The target is aspartyl-tRNA amidotransferase from the Parcubacteria group, and the binder is an 84-residue miniprotein.

Target sequence: MSLYETILADLTTAMKEQNAEKREVLRLIKSALKNEAIAQGTDQLDDEGSTAVLIKEGKKRRDSIEQFAAGGRQDLADKEQAELAIIQTYLPAQISEEDIRTAVQAVISETGSNQFGAVMGQAMQRLKGQADGDVVKKIVQEFITG

Binder starting sequence, the first reference: MIEEIDRQIKKLEKQIDKMDKPLDKQREKLKKEMIKLAKKGKTAEVDKLSQKIDLLPEIVDEPPFSEHFFAAERLKKKKKRLEQ

The predicted pose of the binder on its target:
Amino acid sequence: MSLYETILADLTTAMKEQNAEKREVLRLIKSALKNEAIAQGTDQLDDEGSTAVLIKEGKKRRDSIEQFAAGGRQDLADKEQAELAIIQTYLPAQISEEDIRTAVQAVISETGSNQFGAVMGQAMQRLKGQADGDVVKKIVQEFITG
Amino acid sequence: MIEEIDRQIKKLEKQIDKMDKPLDKQREKLKKEMIKLAKKGKTAEVDKLSQKIDLLPEIVDEPPFSEHFFAAERLKKKKKRLEQ
Repeated sequence: MSLYETILADLTTAMKEQNAEKREVLRLIKSALKNEAIAQGTDQLDDEGSTAVLIKEGKKRRDSIEQFAAGGRQDLADKEQAELAIIQTYLPAQISEEDIRTAVQAVISETGSNQFGAVMGQAMQRLKGQADGDVVKKIVQEFITG
Repeated sequence: MIEEIDRQIKKLEKQIDKMDKPLDKQREKLKKEMIKLAKKGKTAEVDKLSQKIDLLPEIVDEPPFSEHFFAAERLKKKKKRLEQ
């Protein structure tokens, strides 16, 4: 079953169970997936296209989390975090910080370089969206400076 | 027969999309306003808008949205049986 079909099945379940939070998140995701399929001229996105849409929807929630927290409304930031958590259940598991450190150390050892740009570029290429770029950046800086 | 089922599914999906788009626009507008007001310390106004957002999901539990959604799902299941 495709990622799109999985999301639709889960939306149907959420509608039946009256799980309002999960239902609303999945409804918004379905709408975003349909809009992107129309933009690409297809009836339905493949799993790669669906994953790209989910990443964008997750970023919208991360941005809102930061903005509500900056406005002193951690309660509203927590609501956005709950939505992000639902979206993340459909994304590939993010690798651990320990695995990121291992990959960065491997890049440094294999290239013999400790220049930030070279290490960062190679690390991001190896991790290919399995890791948050800000986390990778922080870890690369740690190895280079310390 | 499968072609007619497909046409009925597409018609229902189009009606669902017409209901979804206004809800999505309203949610986005309210969230943007809430962020602005939160940064100004306007706590009561933020809470009022948050209550409006919390009510939007109730629309999808009620007719006509729920009726169209489940009608489309029934037709998709019927199509699957006919394709076996």

Structures and binding outcomes here are all computed from models, and no experiment has tested them.

### Mutant 1: A38→S

Problem: A38 sits on the binder's helix 1, in light contact with the target's G71 and R73. Could you help me understand how A38→S affects the predicted recognition of the target?

Solution: Predicted recognition looks essentially the same, so the reference stays as it is. S38 still makes only light contact, now with Q67, F68, G71 and R73, while L23 elsewhere on the binder loses its packing against R27. Serine is nearly as small as alanine, which probably explains why so little changes.

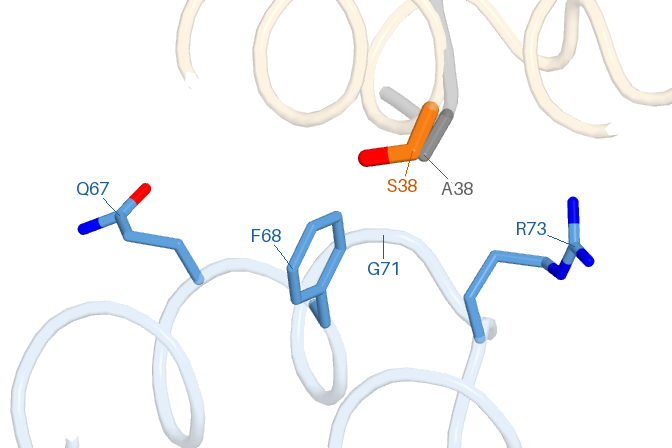
A38→S, with the old side chain in gray, the new one in orange and target residues Q67, F68, G71 and R73 in blue. These views use one predicted model apiece and draw its polar contacts as dashes; only those that persist from model to model count as bonds in the text.

### Mutant 2: K77→L

Problem: K77, on the binder's helix 3, lies close to the target's K16, which carries the same positive charge. Is the effect of K77→L on predicted affinity positive, negative or null?

Solution: Null, and the reference is kept. L77 has no lasting contact with the target. The mutation removes a like-charge pairing but puts nothing in its place, so this position probably matters little either way.

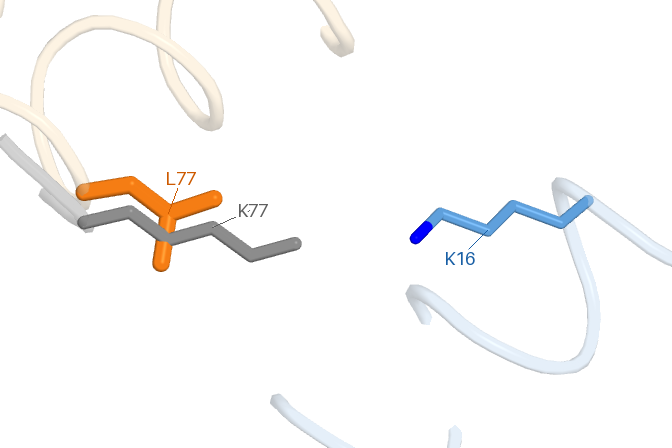
K77→L, shown beside target residue K16.

### Mutant 3: V46→Q

Problem: V46, on helix 2 of the binder, lightly touches R73 and L76 of the target. Is it correct to say that the V46→Q variant is predicted to outperform the reference?

Solution: Incorrect; it is predicted to underperform, and V46 stays. Yet Q46 gains a hydrogen bond to R73 and rests against it, and the binder's S50 gains a hydrogen bond to K79. The one listed loss is K31's packing against F68. These contacts don't account for the result. Perhaps a polar side chain is simply less suited to this spot than an apolar one.

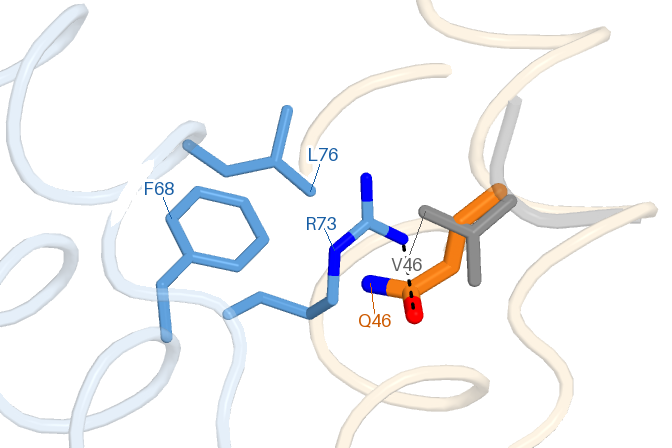
V46→Q, shown with target residues F68, R73 and L76.

### Mutant 4: R27→T

Problem: On the binder's helix 1, R27 forms a salt bridge with the target's E83 and packs against L28, but it also sits near R61, another positive charge. What does R27→T do to predicted recognition?

Solution: Predicted recognition is about the same, so the reference doesn't change. T27 has no lasting contact with the target. The binder's K31 now forms a salt bridge with E83, though it gives up its packing on F68. The likely reason for the balance is that another positive side chain takes over the pairing with E83.

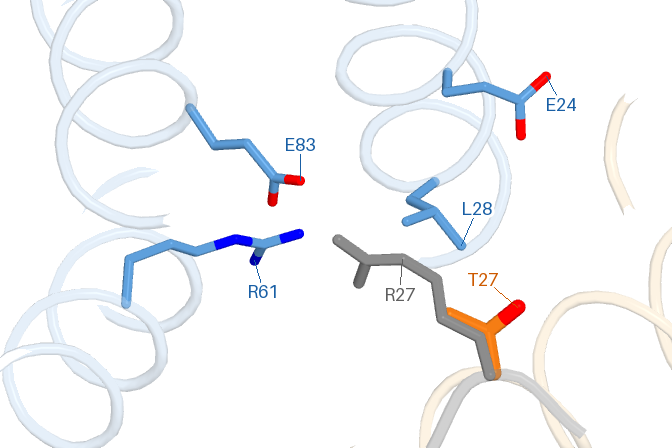
R27→T, shown with target residues E24, L28, R61 and E83.

### Mutant 5: P57→A

Problem: P57, on the binder's helix 2, makes a hydrogen bond to the target's R23 through its backbone and packs against E24. Is the effect of P57→A on predicted affinity positive, negative or null?

Solution: Positive. The P57→A mutant becomes the new reference. A57 keeps both contacts, while L23 loses its packing on R27 and D54 loses its salt bridge with K79. The contacts therefore don't explain the gain. One possibility is that alanine generally suits a helix better than proline does.

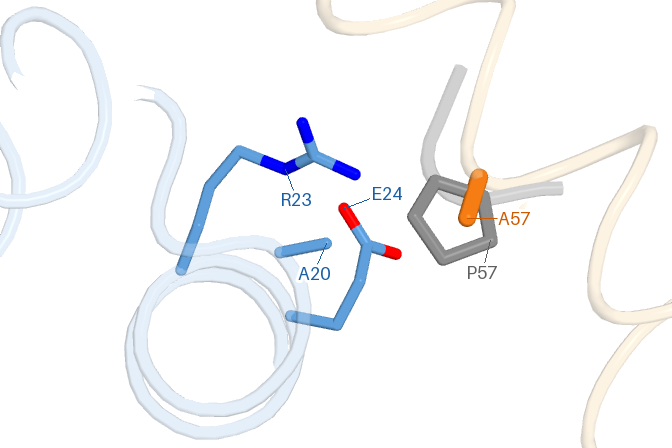
P57→A, shown with target residues A20, R23 and E24.

### Mutant 6: F69→V

Problem: F69, on helix 3 of the binder, packs against L11, T12 and M15 of the target. Is it correct to say that F69→V is predicted to bind better than the reference, which now carries A57?

Solution: Incorrect; it is predicted to do worse, and F69 is retained. V69 reaches only M15. The binder's V60 and F65 also lose their packing on M15, and E73 loses its hydrogen bond to T12. New packing of D17 on K34 and of F70 on T12 doesn't make up the difference. Valine is smaller and has no aromatic ring, so it probably covers too little of this apolar patch.

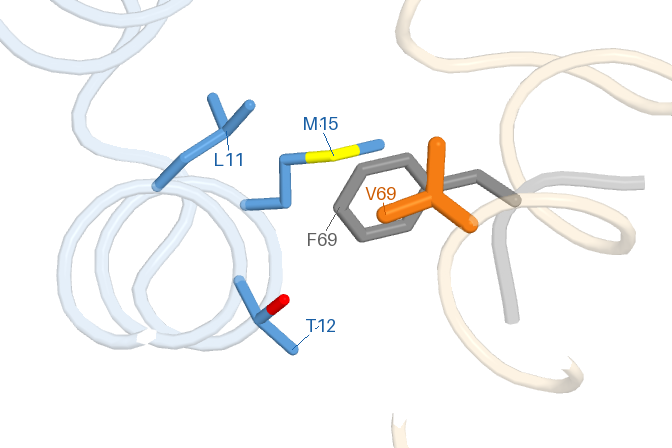
F69→V, shown with target residues L11, T12 and M15.

### Mutant 7: M34→A

Problem: M34, on the binder's helix 1, packs against the target's F68 and L76. How would M34→A change predicted recognition?

Solution: Hardly at all by prediction, and the reference stands. A34 still packs on F68 but no longer reaches L76. Elsewhere, V46 gains packing on R73 and V60 loses its packing on M15. The shorter side chain is still apolar, and keeping the contact with F68 may be enough.

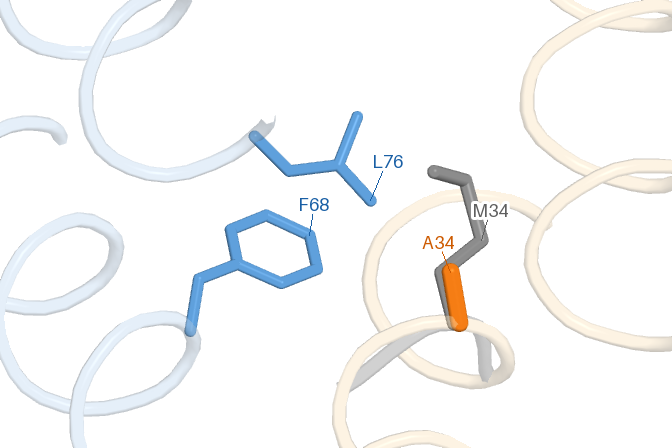
M34→A, shown with target residues F68 and L76.

### Mutant 8: D61→Q

Problem: D61, on the binder's helix 2, forms a salt bridge with the target's R23. Is the effect of D61→Q on predicted affinity positive, negative or null?

Solution: Null, so D61 remains in the reference. Q61 is uncharged and gives up the salt bridge, but it packs against both Q18 and R23. V60 loses its packing on M15. The longer side chain's added contact probably offsets the lost charge pairing.

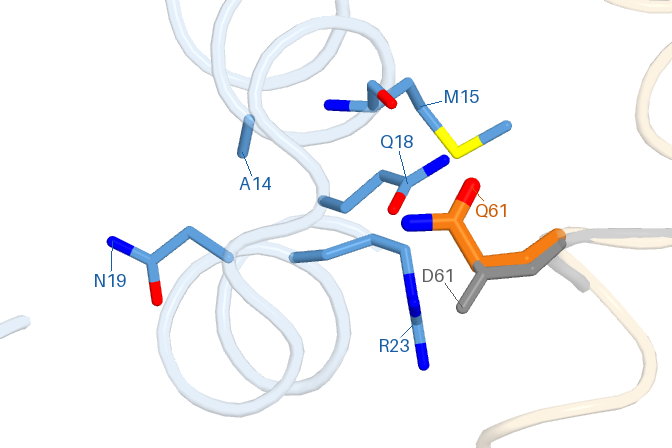
D61→Q, shown with target residues A14, M15, Q18, N19 and R23.

### Mutant 9: I35→L

Problem: I35, on the binder's helix 1, packs against S64, Q67 and F68 of the target. Is it correct to say that the I35→L variant is predicted to outperform the reference?

Solution: Incorrect; predicted performance is on par, and I35 is kept. L35 packs against the same three residues. Around it, A38 gains packing on F68, K31 loses its own packing there, and K39 loses a hydrogen bond to Q67. Leucine and isoleucine are alike in size and both apolar, which likely explains the tie.

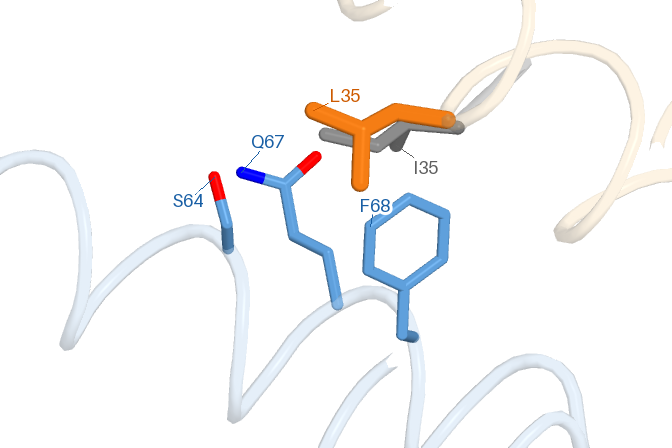
I35→L, shown with target residues S64, Q67 and F68.

### Mutant 10: K39→L

Problem: K39, near the end of the binder's helix 1, makes a hydrogen bond to the target's Q67 and packs against it. What is the effect of K39→L on predicted recognition?

Solution: Predicted recognition is essentially unchanged, and the reference carries on as before. L39 leaves Q67 and packs against A70 instead. An apolar contact with alanine probably makes up for the lost polar one.

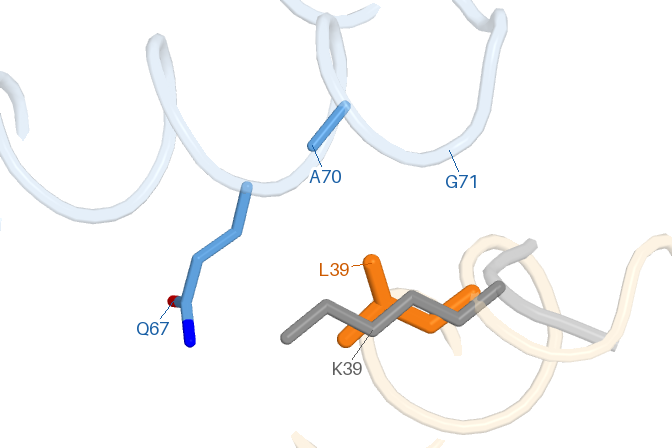
K39→L, shown with target residues Q67, A70 and G71.

### Mutant 11: A38→Y

Problem: Back to A38 on the binder's helix 1, which lightly touches F68, G71 and R73 of the target. Is the effect of A38→Y on predicted affinity positive, negative or null?

Solution: Strongly negative, so A38 stays. This happens even though the side chain of Y38 hydrogen-bonds to the backbone of F68, G71 and G72 and packs against F68, G71 and R73. K31 gains a salt bridge with E83 but loses its packing on F68 and E80, and I35 loses its packing on Q67. Tyrosine is far larger than alanine, and its bulk probably costs more than its new contacts return.

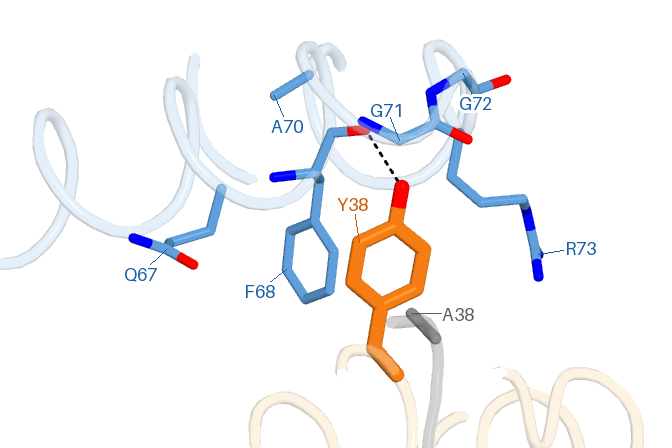
A38→Y, shown with target residues Q67, F68, A70, G71, G72 and R73.

### Mutant 12: I35→G

Problem: I35 again packs against the target's S64, Q67 and F68. Is it correct to say that I35→G is predicted to beat the reference?

Solution: Incorrect; it is predicted to underperform, and the mutation is dropped. G35 only grazes Q67 and F68. K31 gains a salt bridge with E83 but loses packing on F68, and K39 loses its hydrogen bond to Q67. Those two losses also appear with I35→L, which holds level, so the missing apolar side chain is the likelier cause.

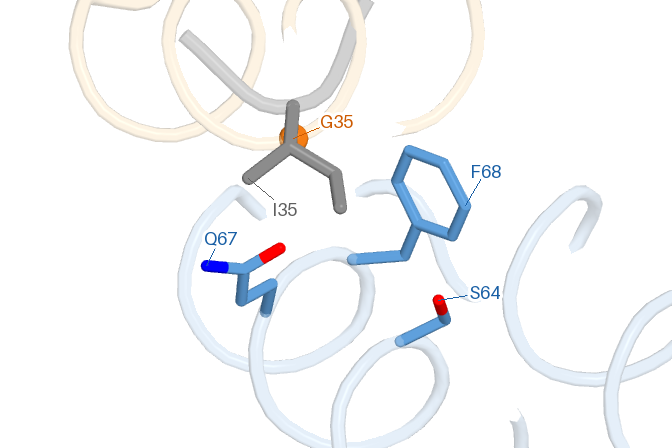
I35→G, shown with target residues S64, Q67 and F68.

### Mutant 13: A57→V

Problem: A57, on the binder's helix 2, makes a backbone hydrogen bond to the target's R23 and packs against E24. How does A57→V affect predicted recognition?

Solution: Predicted recognition suffers badly, and A57 is kept. V57 still packs against E24, but the backbone hydrogen bond to R23 is gone. On helix 1, D17 loses its salt bridge with K34, and D24 loses both its salt bridge with R27 and its hydrogen bond to S31. Valine is bulkier than alanine, which may disturb the fit here.

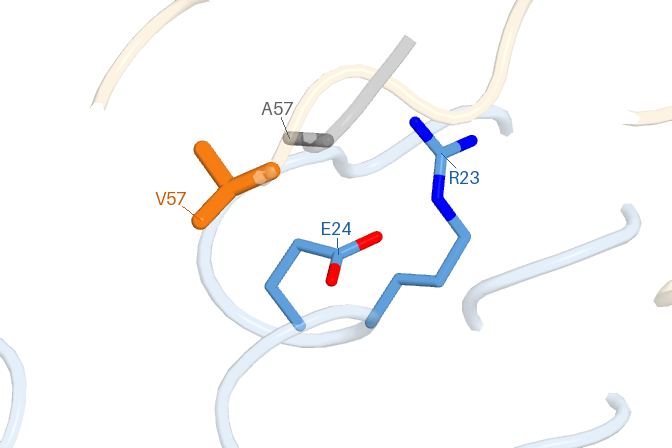
A57→V, shown with target residues R23 and E24.

### Mutant 14: E33→K

Problem: E33 is on the binder's helix 1 but has no lasting contact with the target. Is the effect of E33→K on predicted affinity positive, negative or null?

Solution: Null, with no change to the reference. K33 makes no lasting contact either. Even a full reversal of charge seems to matter little where the side chain doesn't meet the target.

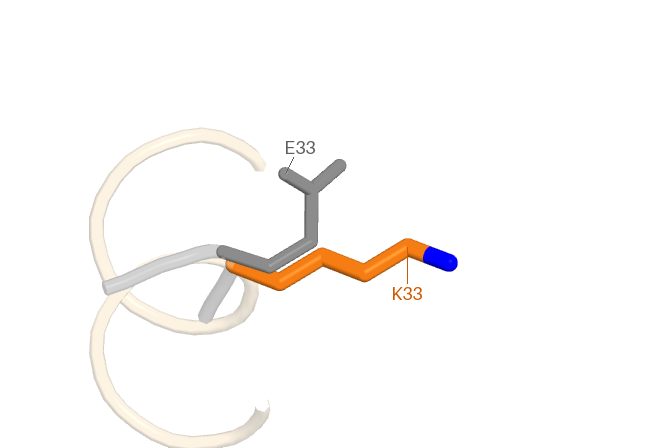
E33→K, with no target residue close enough to be drawn.

### Mutant 15: F65→Y

Problem: F65, on the binder's helix 3, packs against M15 of the target. Is it correct to say that the F65→Y variant is predicted to outperform the reference?

Solution: Correct; it is predicted to bind better, and Y65 joins A57 in the new reference. Y65 packs against M15 just as F65 did, so the contacts don't explain the gain. Tyrosine keeps the aromatic ring and adds a polar hydroxyl, which may be what helps.

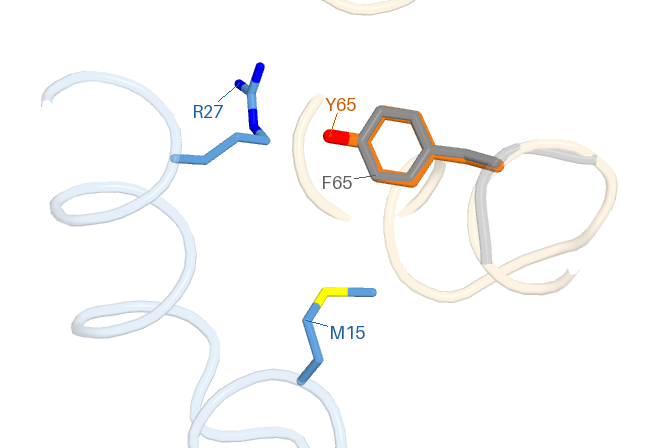
F65→Y, shown with target residues M15 and R27.

### Mutant 16: I35→M

Problem: In the current reference, I35 on the binder's helix 1 packs against the target's Q67 and F68. What does I35→M do to predicted recognition?

Solution: Predicted recognition stays about level, so I35 remains. M35 packs against Q67 and F68 and also S64. Methionine is another sizeable apolar side chain, which probably lets it serve as well as isoleucine.

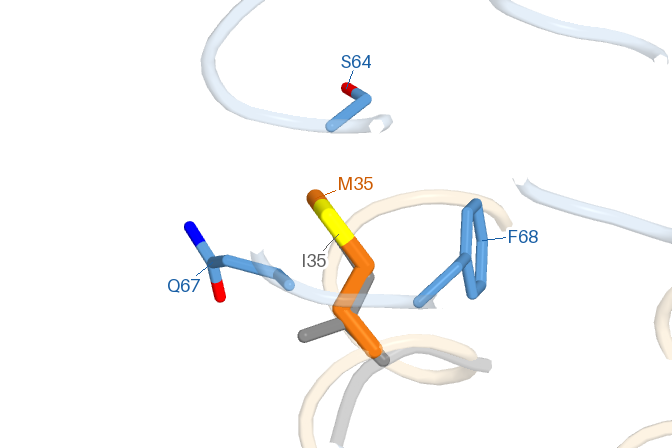
I35→M, shown with target residues S64, Q67 and F68.

### The best design

The overall best is the last reference, which carries P57→A + F65→Y. It is predicted to bind far better than the starting design.

Final binder sequence: MIEEIDRQIKKLEKQIDKMDKPLDKQREKLKKEMIKLAKKGKTAEVDKLSQKIDLLAEIVDEPPYSEHFFAAERLKKKKKRLEQ

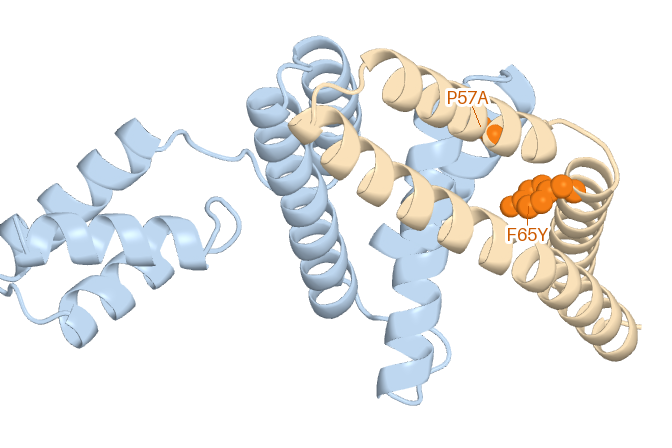
The whole final complex, with the target in pale blue, the binder in pale orange and the side chains that differ from the start as orange spheres.

### What this target wants from a binder

The predictions favor a binder that matches the target's charges and covers its apolar patches. On helix 1, the acids D17, D20 and D24 pair with the target's K34 and R27, while R27 and K31 of the binder pair with E83 and E80. None of those acids was mutated, so their value is inferred from the contacts. Single pairings can be expendable: R27→T and D61→Q both hold level.

Helix 3 needs aromatic side chains facing L11, T12 and M15. F69 should stay large, since valine is predicted to be worse, and tyrosine is favored at position 65. On helix 1, position 35 needs an apolar side chain of real size against F68 and Q67: isoleucine, leucine and methionine rank alike, and glycine falls behind. Position 34 is more forgiving, as alanine does about as well as methionine.

Small residues are favored at two places. Position 38 accepts alanine or serine but not tyrosine, and position 57 prefers alanine to proline and, by a wide margin, to valine. At position 46, valine is favored over glutamine.

What to avoid, then, is bulk at 38 and 57, a missing side chain at 35, a trimmed one at 69, and the assumption that more contacts mean better binding. Both Q46 and Y38 gain hydrogen bonds and are still predicted to bind less well.